# Minibinder design against a Methanosarcinales DUF2124 protein

The site on this DUF2124 domain-containing protein from Methanosarcinales posed a problem of mixed chemistry. A binder had to cover aromatic and aliphatic side chains while accommodating the charges and exposed backbone around them. All structures and binding effects described here were computed, not measured.

Target sequence: MEVLKTSEGIGGQLTGFRELVKNSNSITFIGSPGFCTPFAELFAFVIRESGKEMAFIPSLKYENAKSLISTEDGIQLGDKTDPSADTVVLLGGLAMPKMGIDPADINEIITKLQQNSENKMIIGICFQSIFQEQEWDSYIDFDYIIDSDLTNSTIKL

Starting minibinder, 89 residues: DDDFDFLFGDDDSDSKKKLKGALKLFDDFMRLLLSFMKDPDEDKANGMKKFAKKFEKMEEKFDDDRFLKQLFRVMMEWFEGIIDEFGLN

Modelled complex:
Amino acid sequence: MEVLKTSEGIGGQLTGFRELVKNSNSITFIGSPGFCTPFAELFAFVIRESGKEMAFIPSLKYENAKSLISTEDGIQLGDKTDPSADTVVLLGGLAMPKMGIDPADINEIITKLQQNSENKMIIGICFQSIFQEQEWDSYIDFDYIIDSDLTNSTIKL
Amino acid sequence: DDDFDFLFGDDDSDSKKKLKGALKLFDDFMRLLLSFMKDPDEDKANGMKKFAKKFEKMEEKFDDDRFLKQLFRVMMEWFEGIIDEFGLN
Repeated sequence: MEVLKTSEGIGGQLTGFRELVKNSNSITFIGSPGFCTPFAELFAFVIRESGKEMAFIPSLKYENAKSLISTEDGIQLGDKTDPSADTVVLLGGLAMPKMGIDPADINEIITKLQQNSENKMIIGICFQSIFQEQEWDSYIDFDYIIDSDLTNSTIKL
Repeated sequence: DDDFDFLFGDDDSDSKKKLKGALKLFDDFMRLLLSFMKDPDEDKANGMKKFAKKFEKMEEKFDDDRFLKQLFRVMMEWFEGIIDEFGLN
């Protein structure tokens, strides 16, 4: 494991993400529908003009995959689509214990998504090291993880 | 530095100030949200409701900046999803 870059906050995550996927032609995000959809929309937004095909899969529901499309109101979910992609992005909400998702089932979806791709990449994007804390990095062969530590301090003056 | 230049239109240094403020607001909201998810309590829930009101005002104020508009919409969508998930209406 090698730390490639340290940066601050969501801005740093967005910058790091753009660099990692600059050569990707298609990207499918997988995340929880309540916590991760807006996050996927934000990450899709910063690469929206690159000509990449983008899709979102809610949790384990491959059949419910929808495109991420650019509108005048920003990136939004579009129609159902084939989510095959060379780059798969896992969003940290998947690994929350309450979701009850087995990372082995995510691996099956990743394999299906990338089965026809020659340039496969798996990226995790999370807060508070949730993928590592839940040991998802032992089951999923992440190429990169963009992790943000949002530690707070309460200061009495 | 120039880490966020890809988010700006040309010739708009005023947008850089707005962007830095919006990103800080997002980071502050995220810190509170993650703290709430780890250890929920009423003060944290009230704090998140105050952020939601800020998001609405900021979205109206910066409705001509495509990235800021997207950012505040995303924060509101995320907040509303968490509120529904935890029954905080």

The binder met the target through its N-terminal loop and its first and third helices. Each variant was made from, and compared with, the best design so far, called the parent sequence. Swaps always refer to binder residues.

## 1. Asp27Arg/Arg66Ala

Asp27Arg/Arg66Ala was predicted to underperform the parent sequence. In helix 1, Asp27 had hydrogen-bonded to the backbone of target Ile10, whereas arginine lay against target Leu150 instead. In helix 3, Ala66 still touched target Phe45 and removed a positive charge near target Arg48. The lost hydrogen bond may have outweighed that relief.

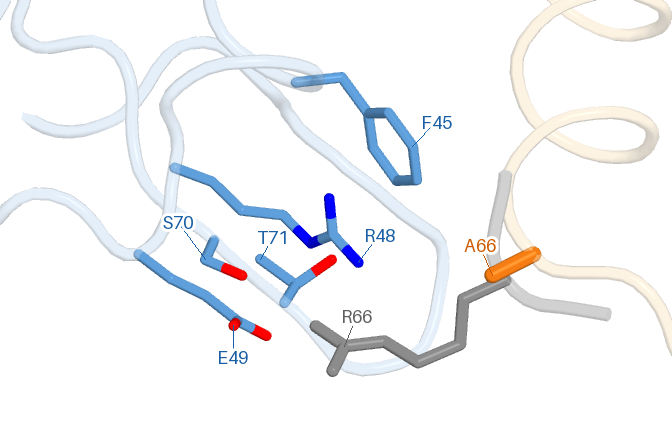
Arg66Ala near target Phe45 and Arg48, with the old side chain gray, the new one orange and target residues blue. Throughout, dashed lines are the polar contacts of just the one model drawn; a bond that most other predictions lack is treated as absent in the text.

## 2. Asp3Asn/Val74Leu/Glu77Asp

This variant's predicted affinity decreased sharply. Asp3 had bonded through its backbone to target Thr15, while Val74 and Glu77 in helix 3 had rested on target Pro38. The variant could not be placed reliably, so crowding by the larger leucine was only one possible cause.

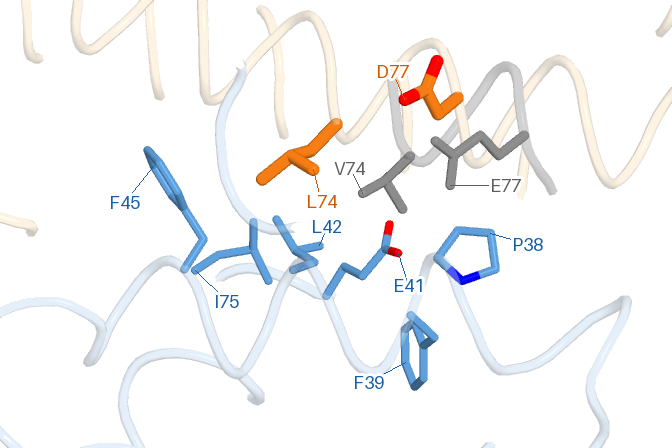
Val74Leu and Glu77Asp near target Pro38, Glu41 and Leu42.

## 3. Phe6Leu/Arg73Glu/Ile82Lys

Versus the parent sequence, Phe6Leu/Arg73Glu/Ile82Lys bound worse in the prediction. The loop residue Phe6 had covered target Leu14, Thr15, Arg18 and Val46; in a shifted pose, leucine kept only a backbone hydrogen bond to Arg18. Glu73 lost arginine's bond to the backbone of target Asp73, a poor partner for another acid. Position 82 made no lasting contact either way.

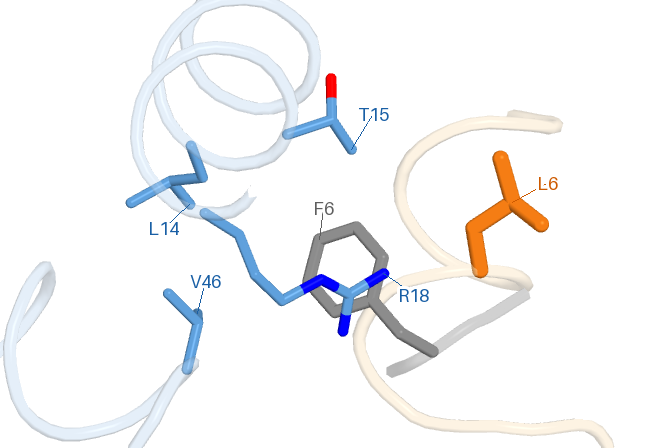
Phe6Leu beside target Leu14, Thr15, Arg18 and Val46.

## 4. Phe6Asp/Val74Tyr

The computed binding call for Phe6Asp/Val74Tyr was a loss. No dependable pose emerged. Aspartate replaced a ring that had covered largely nonpolar surface, and tyrosine added bulk where valine had met target Pro38. Either could have been responsible.

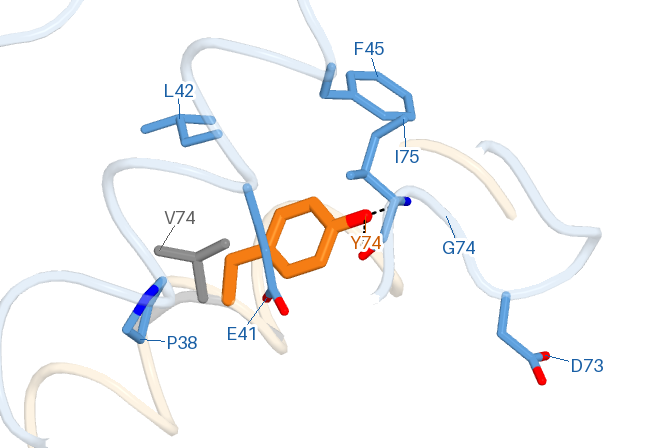
Val74Tyr near target Pro38, Glu41, Leu42 and Phe45.

## 5. Phe6Leu/Gln70Arg

Phe6Leu/Gln70Arg was predicted to be highly detrimental to binding, and its placement was uncertain. Gln70 in helix 3 had lain against target Leu42 and Phe45 while hydrogen-bonding to the backbone of target Ile75. The longer, charged arginine may not have fitted there, although the loss of the Phe6 ring clouded the comparison.

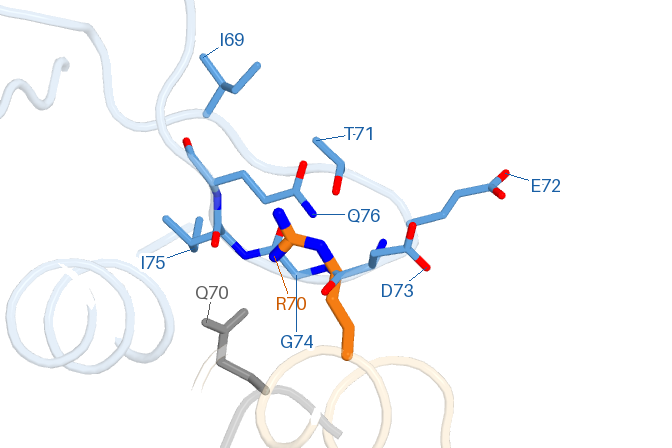
Gln70Arg, laid onto the earlier design's pose, near target Asp73, Gly74 and Ile75.

## 6. Phe6Leu/Phe67His/Leu71Phe

This variant underperformed the parent sequence in the model. Phe67 in helix 3 had covered target Leu14, Phe45 and Val46, but the more polar histidine only grazed Phe45 and its neighbors. Leu6 scarcely reached target Arg18. As the pose shifted, Phe71 spread from target Leu42 onto Leu14 and Phe45, apparently without making up for the two lost phenyl rings.

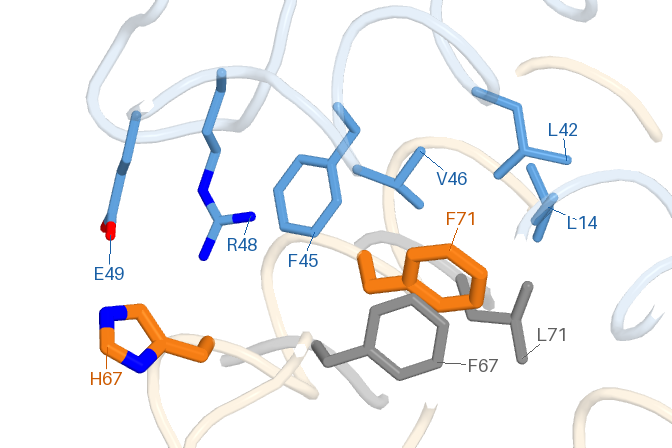
Phe67His and Leu71Phe near target Leu14, Leu42 and Phe45, with the old binder laid onto the new pose.

## 7. Phe4Trp/Gln70Pro

Predicted affinity decreased with Phe4Trp/Gln70Pro. Tryptophan extended the loop's contact from target Gly11 to Leu14 and Thr15. Pro70, however, touched only target Asp73 in a displaced pose, giving up glutamine's packing and hydrogen bond. Proline had no donor to offer the target backbone, which may have contributed.

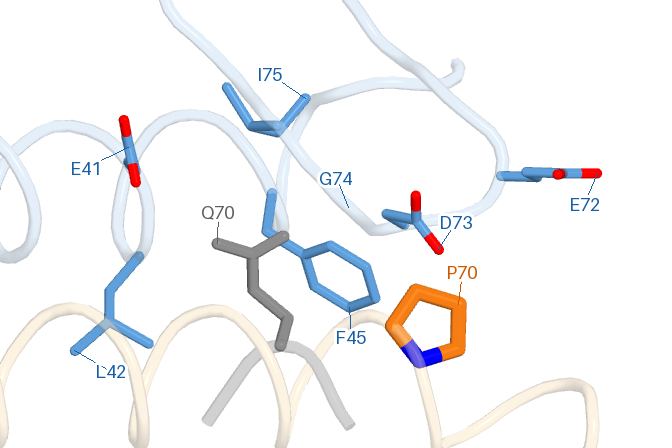
Gln70Pro near target Phe45, Asp73 and Ile75.

## 8. Arg31Ala/Leu34Phe/Arg66Lys

Versus the parent sequence, Arg31Ala/Leu34Phe/Arg66Lys was predicted to bind better. Arg31 in helix 1 had only brushed target Leu150, Thr151 and Asn152; the small alanine settled against them and bonded to Asn152 through its backbone. Phe34 kept leucine's contact with target Phe127 and traded Leu150 for Gln128. Lys66 stayed on target Phe45, was no longer close to Arg48, and bonded to the backbone of Thr71. Any of these could have helped, and all three swaps were carried forward.

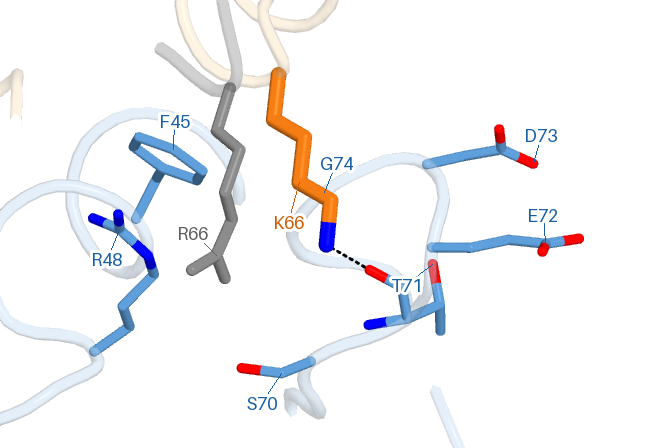
Arg66Lys near target Phe45, Arg48, Thr71 and Glu72.

## 9. Phe34Thr/Val74Phe

The computed call for Phe34Thr/Val74Phe was a large loss, with no trustworthy pose. Threonine removed the ring beside target Phe127. Phenylalanine enlarged a side chain already in contact with target Pro38, Phe39 and Leu42, again raising the possibility of crowding at position 74.

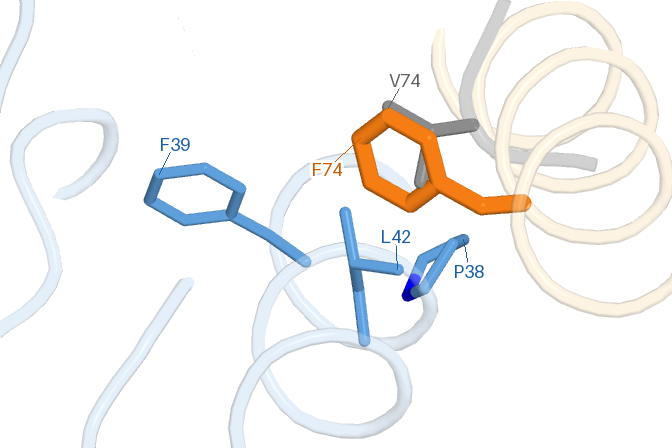
Val74Phe beside target Pro38, Phe39 and Leu42.

## 10. Val74Pro/Glu85Asp

Val74Pro/Glu85Asp was predicted to be beneficial for binding. Pro74 met target Pro38 and Glu41, while Asp85 gave up glutamate's salt bridge to target Lys98. The pose shifted, bringing binder Met30 onto target Phe127 and Leu150 and letting binder Gln70 bond to the backbone of target Glu72. A compact residue at 74 may have eased the fit, but neither swap was tested alone. Both entered the parent sequence.

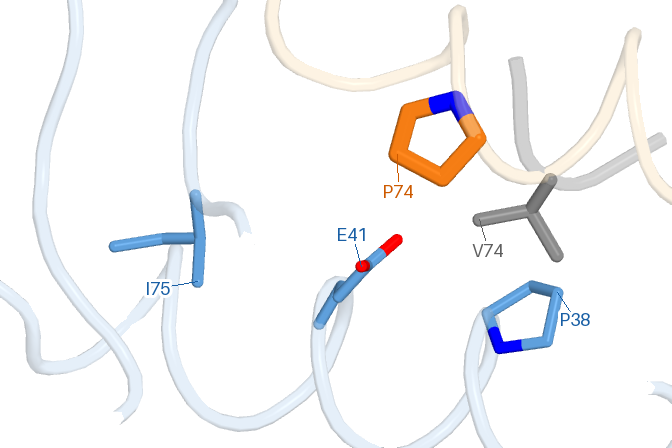
Val74Pro near target Pro38 and Glu41, with the old binder laid onto the new pose.

## 11. Phe34Trp/Gln70Phe/Arg73Met

This variant was predicted to fall far short of the parent sequence and could not be docked with confidence. Phenylalanine and methionine removed the side-chain donors that had bound the backbone of target Glu72 and Asp73. Tryptophan also added bulk beside target Phe127 and Gln128. These effects could not be separated.

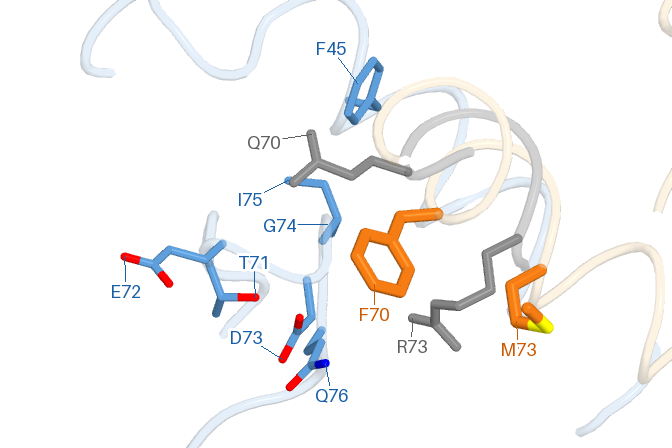
Gln70Phe and Arg73Met near target Phe45, Glu72 and Asp73.

## 12. Asp27Glu/Ser35Gly/Phe67Tyr

Modelled affinity decreased steeply with Asp27Glu/Ser35Gly/Phe67Tyr. Glu27 preserved the bond to the backbone of target Ile10, and Tyr67 stayed on target Phe45 while reaching Arg48. Gly35 lost only a faint contact with target Asn152. The contacts did not explain so large a drop, though glycine may have loosened helix 1.

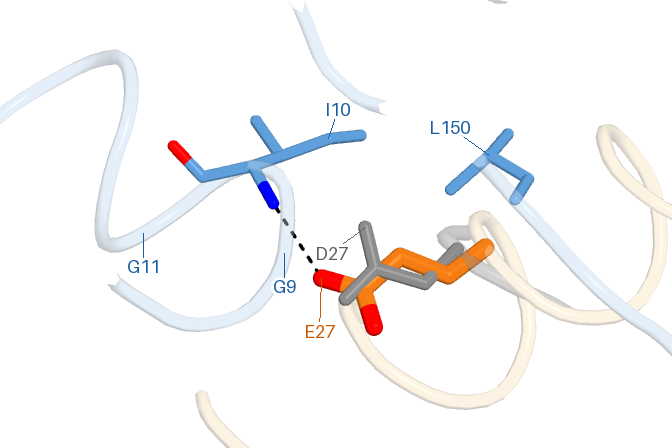
Asp27Glu beside target Gly9, Ile10 and Leu150.

## 13. Met30Tyr/Leu71Val

Versus the parent sequence, Met30Tyr/Leu71Val was expected to bind worse. Flexible Met30 in helix 1 had spanned target Phe39, Phe127 and Leu150, whereas the stiffer tyrosine reached only Ile10 and Phe39. The shorter Val71 kept target Phe45 but lost Leu42. Thinner hydrophobic coverage was a plausible cause.

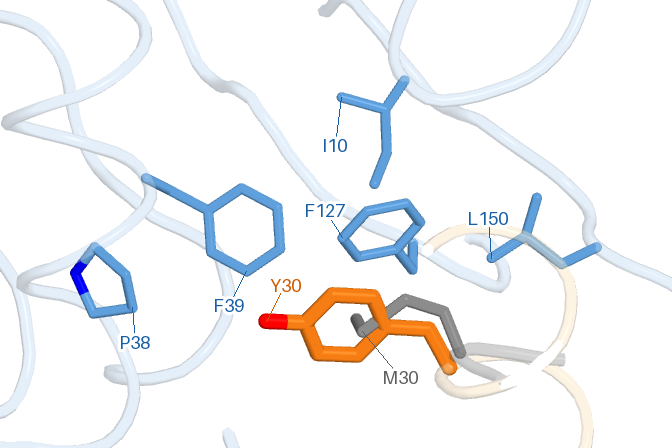
Met30Tyr among target Ile10, Phe39, Phe127 and Leu150.

## 14. Asp3Gln/Trp78Phe

The computed call for Asp3Gln/Trp78Phe was a large gain. Asp3 had by then only skimmed target Thr15, and glutamine made no persistent contact. In helix 3, Phe78 retained tryptophan's packing on target Phe35, Pro38 and Phe39 but lost its hydrogen bond to the Phe35 backbone. Binder Phe26 regained target Ile10 and Phe39. The smaller ring may have let the helices seat better, though its effect was not isolated. Both swaps were kept.

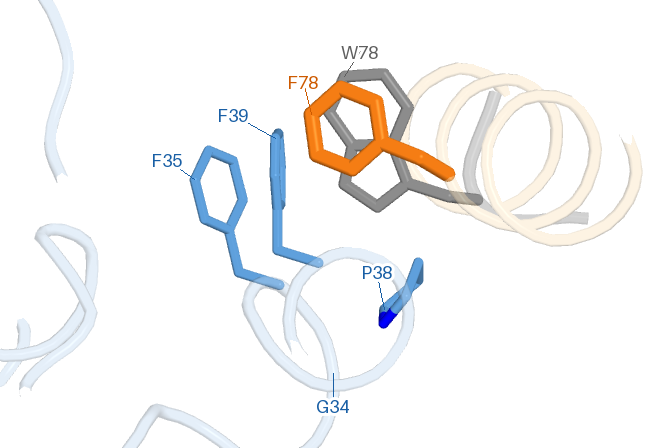
Trp78Phe against target Phe35, Pro38 and Phe39.

## 15. Asp27Asn/Phe51Val

Asp27Asn/Phe51Val was predicted to be strongly detrimental, and no reliable pose was found. Neutral asparagine may have been a weaker acceptor for the backbone of target Ile10. Phe51 in helix 2 had made no stable target contact, but shrinking it could have disturbed the binder's own fold.

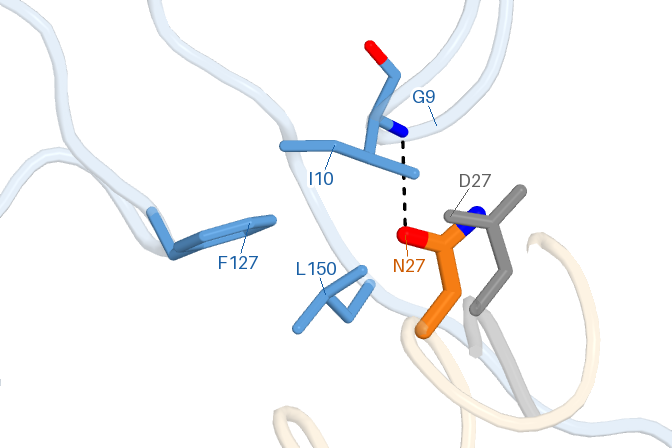
Asp27Asn near target Gly9 and Ile10.

## What the target favored

Variant 14 was the best design overall, with a confidently modelled interface and far better predicted binding than the start. It carried Asp3Gln/Arg31Ala/Leu34Phe/Arg66Lys/Val74Pro/Trp78Phe/Glu85Asp.

Final sequence: DDQFDFLFGDDDSDSKKKLKGALKLFDDFMALLFSFMKDPDEDKANGMKKFAKKFEKMEEKFDDDKFLKQLFRPMMEFFEGIIDDFGLN

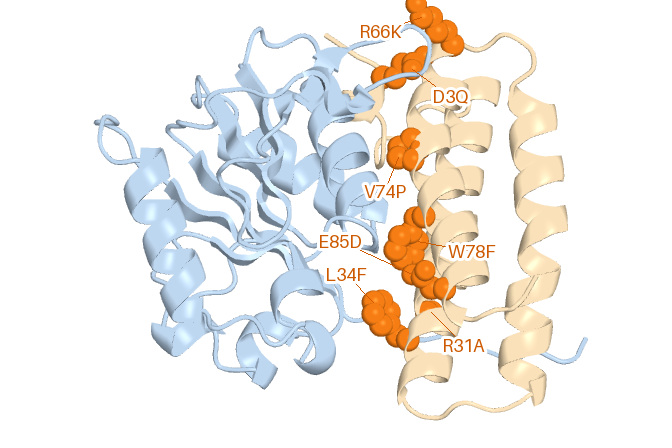
The final complex, with the target pale blue, the binder pale orange and side chains that differ from the start as orange spheres.

The predictions favored closely fitted nonpolar side chains, although swaps always came in groups and single-position preferences remained inferences. In binder helix 1, Phe26, Met30, Ala31 and Phe34 covered target Ile10, Phe39, Phe127 and Leu150. In helix 3, Phe67 and Leu71 met the surface formed by target Leu42 and Phe45, while compact Pro74 and aromatic Phe78 flanked target Pro38.

The favored polar residues bound target backbone: Asp27 as an acceptor for Ile10, and Gln70 and Arg73 as donors to Glu72 and Asp73. In the final model, binder Asp2 and Asp5 also formed salt bridges with target Arg18.

The predictions argued against replacing Asp27, Gln70 or Arg73, enlarging position 74, or putting threonine or tryptophan at 34. Variants that altered Phe6, Met30, Phe67 or Leu71 also fared worse, so these were best left in place.